# Substitutions in a minibinder against the pyrophosphatase MutT

The target was the NUDIX-family 8-oxo-dGTP pyrophosphatase MutT from Sphingomonadales.

Target sequence: MTLTDRLRAALSNRPDMELLAGDHADLARHAATDLTAAAVLIAFTDRPDPGILLTQRAETLRHHAGQVAFPGGRLDPGEDAIAAALREAEEEIALPRAVVELVGAIDPYRTGTRFDITPVVGVVPPDLALVPAEAEVASVFEVPFSFLRDPARHHRASAWWQGAERHYIEIPWNDRRIWGATAAMIVNLSHRLASL

Starting binder sequence: SPIMDELKRRFDAALDRAARKEGIAPEDVEGGKRFAHDFIEHLGFDSLDDFRLTFEMETPKGTKTFRFDSATSEIVEVN

Folding the sequences together gives this model.
Amino acid sequence: MTLTDRLRAALSNRPDMELLAGDHADLARHAATDLTAAAVLIAFTDRPDPGILLTQRAETLRHHAGQVAFPGGRLDPGEDAIAAALREAEEEIALPRAVVELVGAIDPYRTGTRFDITPVVGVVPPDLALVPAEAEVASVFEVPFSFLRDPARHHRASAWWQGAERHYIEIPWNDRRIWGATAAMIVNLSHRLASL
Amino acid sequence: SPIMDELKRRFDAALDRAARKEGIAPEDVEGGKRFAHDFIEHLGFDSLDDFRLTFEMETPKGTKTFRFDSATSEIVEVN
């Protein structure tokens, strides 16, 4: 059974698990506002212990500088989430679209910064010679999914600010911190893939 | 921002004190400092008052929950 087949089978089983929808206190206050559509690529490497490709955003960016994120970005006009995820991964880390075996889109996540993110799951060959686009991406790296899914690695954080409490998850990996929307989507993915 | 920079400095000093009390190695707090700095910048905190950050850290005695309170500039365990 290929990794792609295993992922499709696991995602077809939808156990009764609550997912993080991104309904932070900030989102509740702004529920009637327009959201910007975005997509990210969750690329599993095709190896016995699969990893997920992640990027570190360039420090020169206006927003979320230096944060760990999936490859991804805003949808272009008329573009669907799958096309956007593939285009952004090709632009950001030189991942050729042709090598991505699509699994499918999964539950969207809304950010406090008014993005509606559709995660797109795919499988890629391991050990690709990926090249970060320096204007947007400082580095690209792989983290084992066995590490990311482990609940012992999921640290909780919350902040009280301006009369509201906001909750976040952090996943520390080596000298990097995966947190915010990226960490929440990883947690959701781990619950979706519980049968994997 | 000078307010954000001061908040970061106060958090870092408080975390160093708490880590020494808990027996956490100095290299193990650097990730927590970076997380808090990113968090402060991301949310755009513009005051040294009425900010509290609750977070978990691994200690030699297991994972514990801590809270930074900007009004006191201290980190204390909360459970």

Every structure and every effect on binding described here was computed rather than measured.

1. Applied to the starting binder, the first parent sequence, Gly31 to Val and Glu56 to Asn were predicted to be about neutral for binding. In the binder's second helix, Val31 exchanged a backbone hydrogen bond to target Arg177 for packing against target Asp175. In its first strand, Glu56 had lain against target His155 and Arg156, pairing with the latter's backbone, whereas Asn56 hydrogen-bonded to target Glu170 and Arg177. The trade seemed even, and the parent sequence stayed.

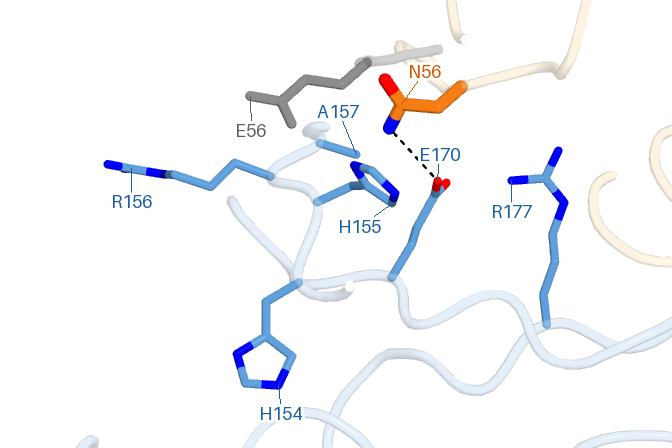
Binder Glu56 to Asn near target His155, Arg156, Glu170 and Arg177, with the old side chain gray, the new one orange and target residues blue. Dashes in these pictures mark polar contacts in a single prediction; a bond that most other predictions lack is treated as absent in the text.

2. My expectation from the model was that Asp50 to His with Arg52 to Asp weakened binding. Binder Arg52 had paired backbones with target Trp160 and rested against it, while binder Asp50 only grazed that region. The variant could not be placed reliably, so I could only infer that a short carboxylate might cover an indole less well than a long arginine.

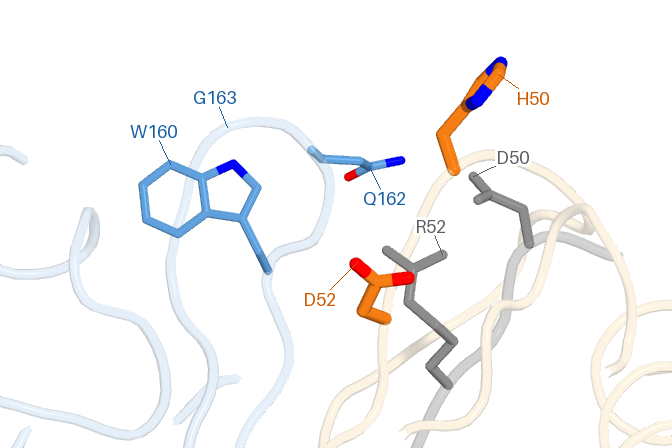
Binder Arg52 to Asp and Asp50 to His, with target Trp160, Gln162 and Gly163.

3. With Leu53 to Asn and Glu56 to Tyr, the binder was predicted to bind far more weakly than the parent sequence. No dependable complex emerged. Both positions lay in the strand that paired with the target, where Leu53 had lightly touched target Ser158 and Ala159. Asparagine is polar and a poor strand former, so it may have unsettled the pairing, but this round could not separate the substitutions.

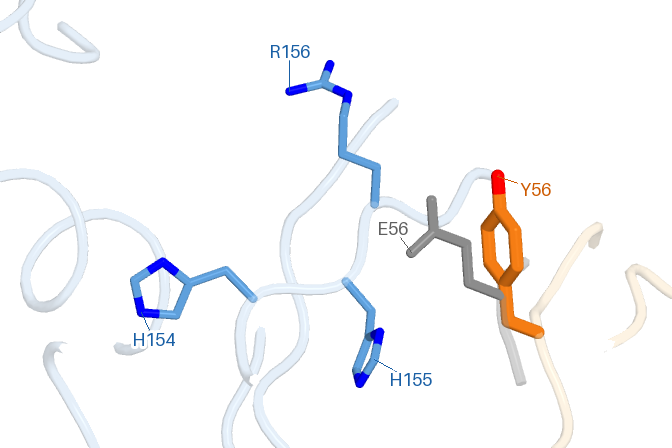
Binder Glu56 to Tyr beside target His154, His155 and Arg156.

4. For Ile3 to Ser with Glu56 to Thr, the prediction was essentially unchanged binding, and neither was kept. Position 3, in the first helix, had no lasting target contact either way. Thr56 still packed against target His155 but hydrogen-bonded to target Glu170 and Arg177 instead of Arg156. Those bonds perhaps offset losses elsewhere, including the contact of binder His42 with target Trp179.

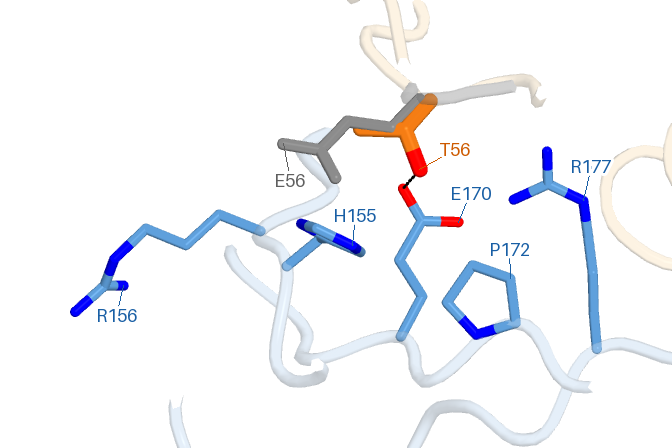
Binder Glu56 to Thr near target His155, Glu170 and Arg177, with the old binder superimposed on the new pose.

5. Introduced into the parent sequence, Gly32 to Glu and Phe39 to Asp disfavored binding in the model. In the second helix, Gly32 had just reached target Arg177, and Phe39 had nestled against target Ala159, Tyr168 and Trp179. The variant's position was uncertain, but pressing a carboxylate into that largely aromatic patch would plausibly cost both packing and hydration.

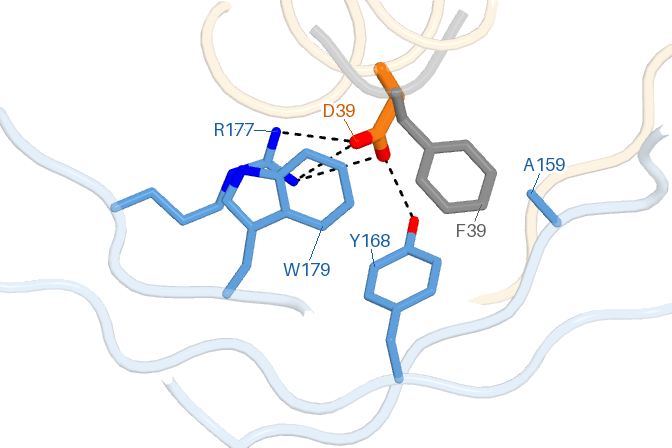
Binder Phe39 to Asp among target Ala159, Tyr168, Arg177 and Trp179.

6. My reading of the prediction was that Arg52 to Tyr with Phe55 to Ser weakened binding. Along the binder's first strand, Arg52 had lain against target Trp160, while Phe55 only brushed target Arg156 and Ala157. With no trustworthy arrangement to inspect, the cause stayed open. Tyrosine might have suited the indole less well, or serine might have removed bulk that supported the strand.

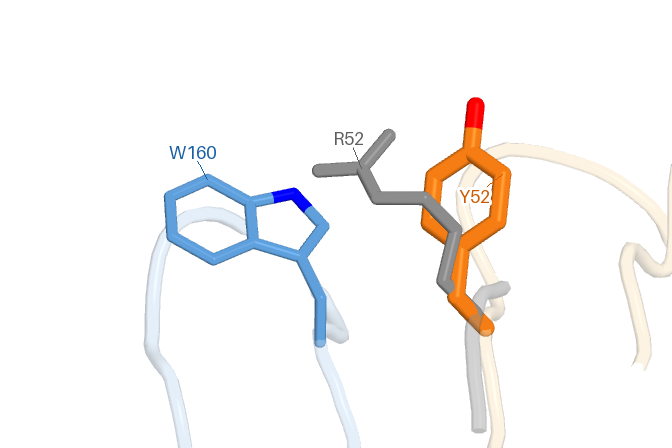
Binder Arg52 to Tyr beside target Trp160.

7. The binder carrying Gly31 to Asp and Ser47 to Tyr was computed to bind more weakly than the parent sequence. The backbone of Gly31 had hydrogen-bonded to target Arg177, whereas Ser47, in a binder loop, had no consistent partner. An aspartate near arginine can look attractive, but target Asp175 was also nearby and might have repelled it. The model offered no convincing complex in which to check this.

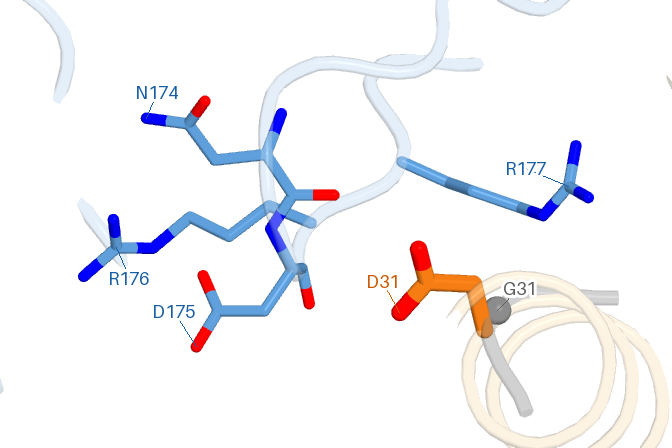
Binder Gly31 to Asp with target Asn174, Asp175, Arg176 and Arg177.

8. For Leu43 to Tyr with Phe45 to Gln, the predicted call was reduced binding. Leu43, late in the second helix, had skimmed target Arg166 and Tyr168, and Phe45, in the following loop, had leaned on target Trp161. The binding geometry was left unresolved. I suspected that glutamine was too polar for the indole, or tyrosine too bulky for the helix end.

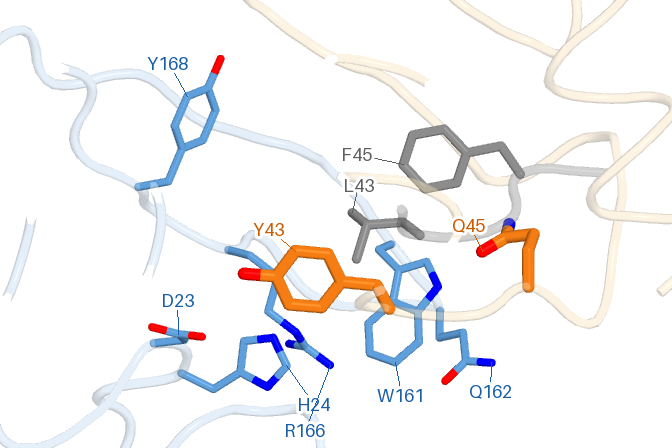
Binder Leu43 to Tyr and Phe45 to Gln near target Trp161, Gln162, Arg166 and Tyr168.

9. Applied to the parent sequence, Asp28 to Leu and Phe45 to Val strongly favored predicted binding, and both were carried forward. Leu28, in the second helix, grazed target Asn174, where aspartate had made no steady contact. Val45 preserved the packing against target Trp161. New hydrogen bonds joined the backbone of binder Leu43 to target Trp161 and binder Asp50 to target Trp160, although binder His42 let go of target His64. The compact valine may have let the loop settle closer, but neither substitution was tested alone.

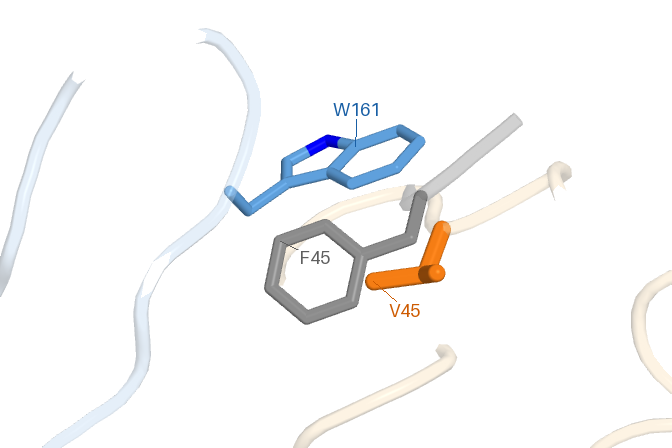
Binder Phe45 to Val beside target Trp161.

10. Going by the model, I expected Val45 to Asn with Glu58 to Arg to weaken binding greatly. Asn45 still met target Trp161, though with a polar amide replacing a hydrocarbon surface. In the first strand, Glu58 had formed a salt bridge with target Arg153 and packed against target His155, and Arg58 kept neither contact. The charge reversal and the more polar loop could each have contributed.

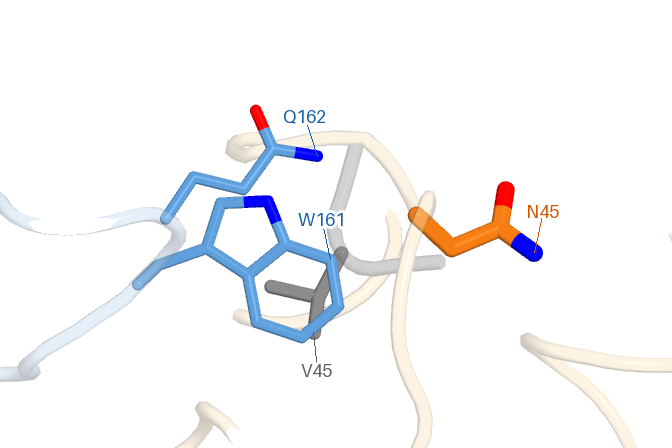
Binder Val45 to Asn near target Trp161 and Gln162, with the old binder overlaid on the new pose.

11. With Phe39 to Ile and Glu56 to Tyr, the binder was predicted to bind far more strongly than the parent sequence, and replaced it. Ile39 gave up target Ala159 but stayed against Tyr168 and Trp179. Tyr56 kept the packing on target His155 and added hydrogen bonds from its backbone to target Glu170 and Arg177. Binder Glu30 and Arg34 also engaged target Asp175, though Arg34 came near the like charge of target Arg176. The helix may have seated better, with credit belonging to the pair. Tyr56 had also appeared in round 3, which pointed to Asn53 as the likelier liability there, although the parent sequences differed.

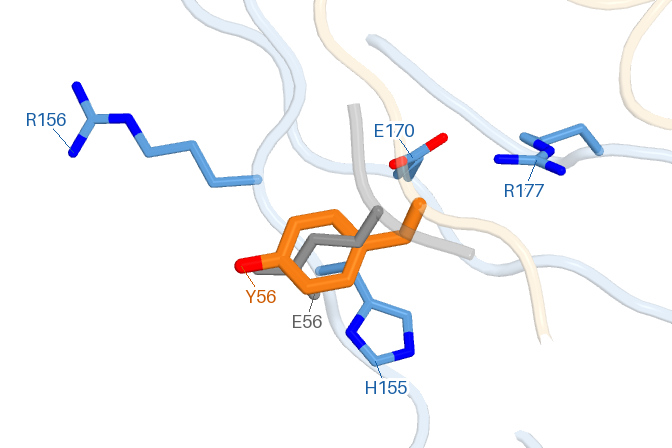
Binder Glu56 to Tyr with target His155, Arg156, Glu170 and Arg177.

12. For Arg34 to Asp with Tyr56 to Arg, the calculation indicated reduced binding. From the second helix, Arg34 had hydrogen-bonded to target Gln56 and the backbone of target Asp175, whereas Asp34 engaged target Arg177. Binder Arg56 lost the tyrosine's contacts and scarcely reached target Arg156. The binder shifted, and its Glu27 and Glu30 left target Asp175. Removing the like-charge approach to target Arg176 apparently did not repay these losses.

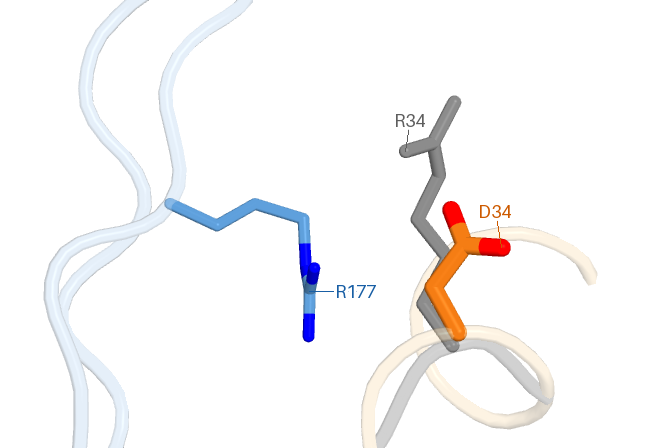
Binder Arg34 to Asp beside target Arg177, with the old binder superimposed on the new pose.

13. Made in the parent sequence, Asp50 to Glu and Leu53 to Arg heavily disfavored modelled binding. The longer Glu50 lost the loop's hydrogen bond to target Trp160. Leu53 had packed against target Ala159, while Arg53 hydrogen-bonded to target Tyr168 and formed a salt bridge with target Glu170, close to the positive charge of target Arg177. Helix contacts with target Asp175 and Gln56 were also lost. I inferred that the new polar bonds were poor compensation, at a site that probably preferred a nonpolar residue.

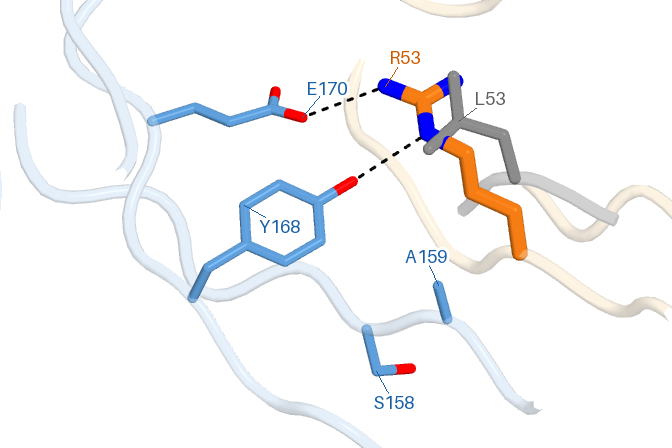
Binder Leu53 to Arg among target Ser158, Ala159, Tyr168 and Glu170.

14. My expectation from the calculation was that Phe51 to Ile with Tyr56 to Leu weakened binding sharply. In the binder loop, Ile51 rested on target Trp161 as phenylalanine had. Leu56, however, lost target His155, Glu170 and Arg177 and merely brushed Arg156. The binder moved, again shedding helix contacts with target Asp175 and Gln56. Hydrophobicity alone seemed insufficient at binder position 56, though losing the ring at 51 might also have mattered.

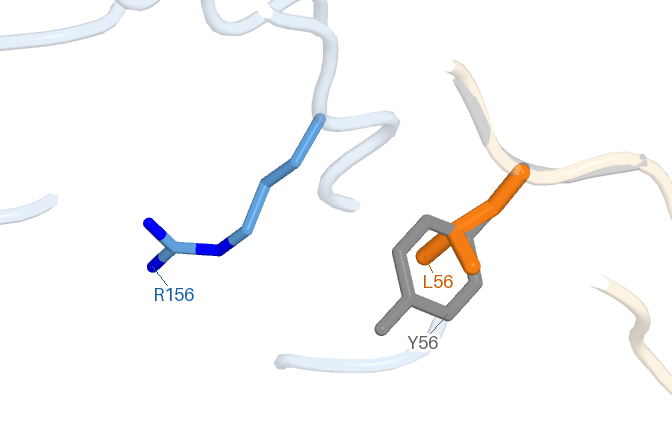
Binder Tyr56 to Leu beside target Arg156, with the old binder overlaid on the new pose.

15. The binder with Leu43 to Ile and Phe55 to Val was predicted to bind more weakly than the parent sequence. Ile43 kept its packing against target Trp161 and Arg166 and added Tyr168, but lost the backbone hydrogen bond to Trp161. Strand position 55 touched the target only lightly either way, yet the same helix contacts with target Asp175 and Gln56 disappeared. A beta-branched residue may have disturbed the helix end, or the smaller valine the binder's own packing.

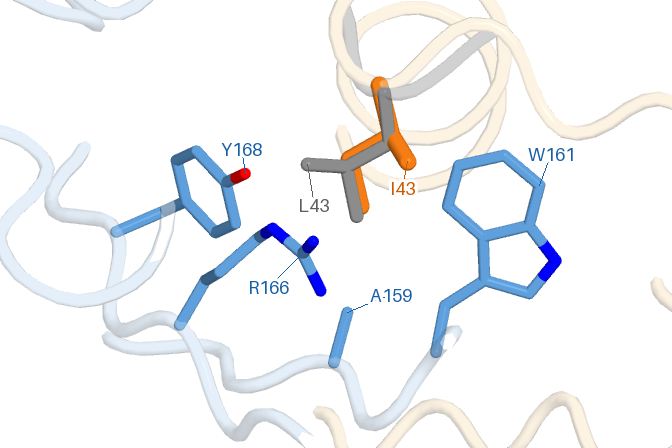
Binder Leu43 to Ile near target Trp161, Arg166 and Tyr168, with the old binder superimposed on the new pose.

16. For Tyr56 to Thr with Ser70 to Gly, the prediction was reduced binding. Binder loop position 70 had no stable target contact before or after. Thr56 paired backbones with target Arg156 in place of the tyrosine's contacts, and the binder shifted, losing helix contacts with target Asp175 and Gln56. Threonine had seemed comparable to glutamate in round 4 but appeared unable to replace tyrosine here, although added flexibility from glycine could not be excluded.

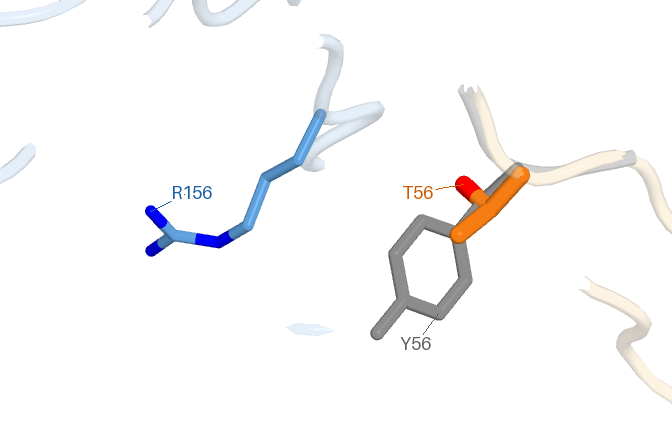
Binder Tyr56 to Thr beside target Arg156, with the old binder overlaid on the new pose.

The best design overall came from round 11 and carried Asp28 to Leu, Phe39 to Ile, Phe45 to Val and Glu56 to Tyr. It was predicted to bind far better than the starting binder, through a confidently modelled interface.

Final binder sequence: SPIMDELKRRFDAALDRAARKEGIAPELVEGGKRFAHDIIEHLGVDSLDDFRLTFYMETPKGTKTFRFDSATSEIVEVN

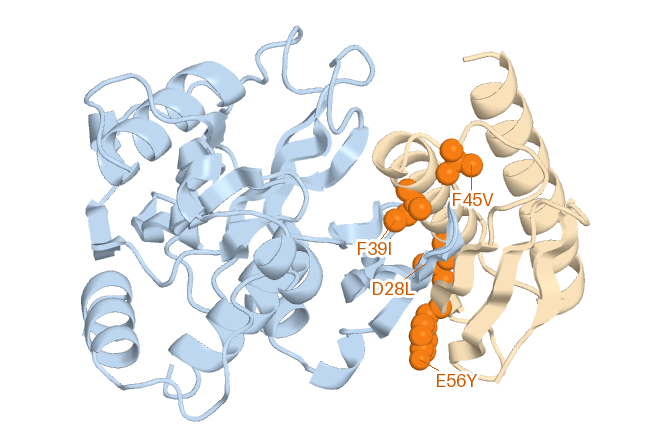
The whole final complex, with the target pale blue, the binder pale orange and side chains that differ from the start as orange spheres.

The predictions favored a binder that paired a strand with the target's strand and covered the neighboring aromatic surface with a helix. In the strand, binder Arg52 and Thr54 made backbone bonds to target Trp160 and Ser158. The preferred side chains were arginine at 52 against the indole, leucine at 53 over target Ala159, and tyrosine at 56 against target His155.

In the helix, hydrophobic Phe35 and Ile39 joined Asp38 and His42 around target Trp179, while binder Glu27, Glu30, Gly31 and Arg34 held target Asp175. Between helix and strand, nonpolar Leu43, Val45 and Phe51 gathered around target Trp161, and the short binder Asp50 hydrogen-bonded to target Trp160.

The predictions disfavored binders with charged or polar residues at 39, 45 or 53, aspartate at 31, reversed charges at 34, 52 or 58, or replacements for Tyr56. Because substitutions always came in pairs, each single-position preference remained an inference.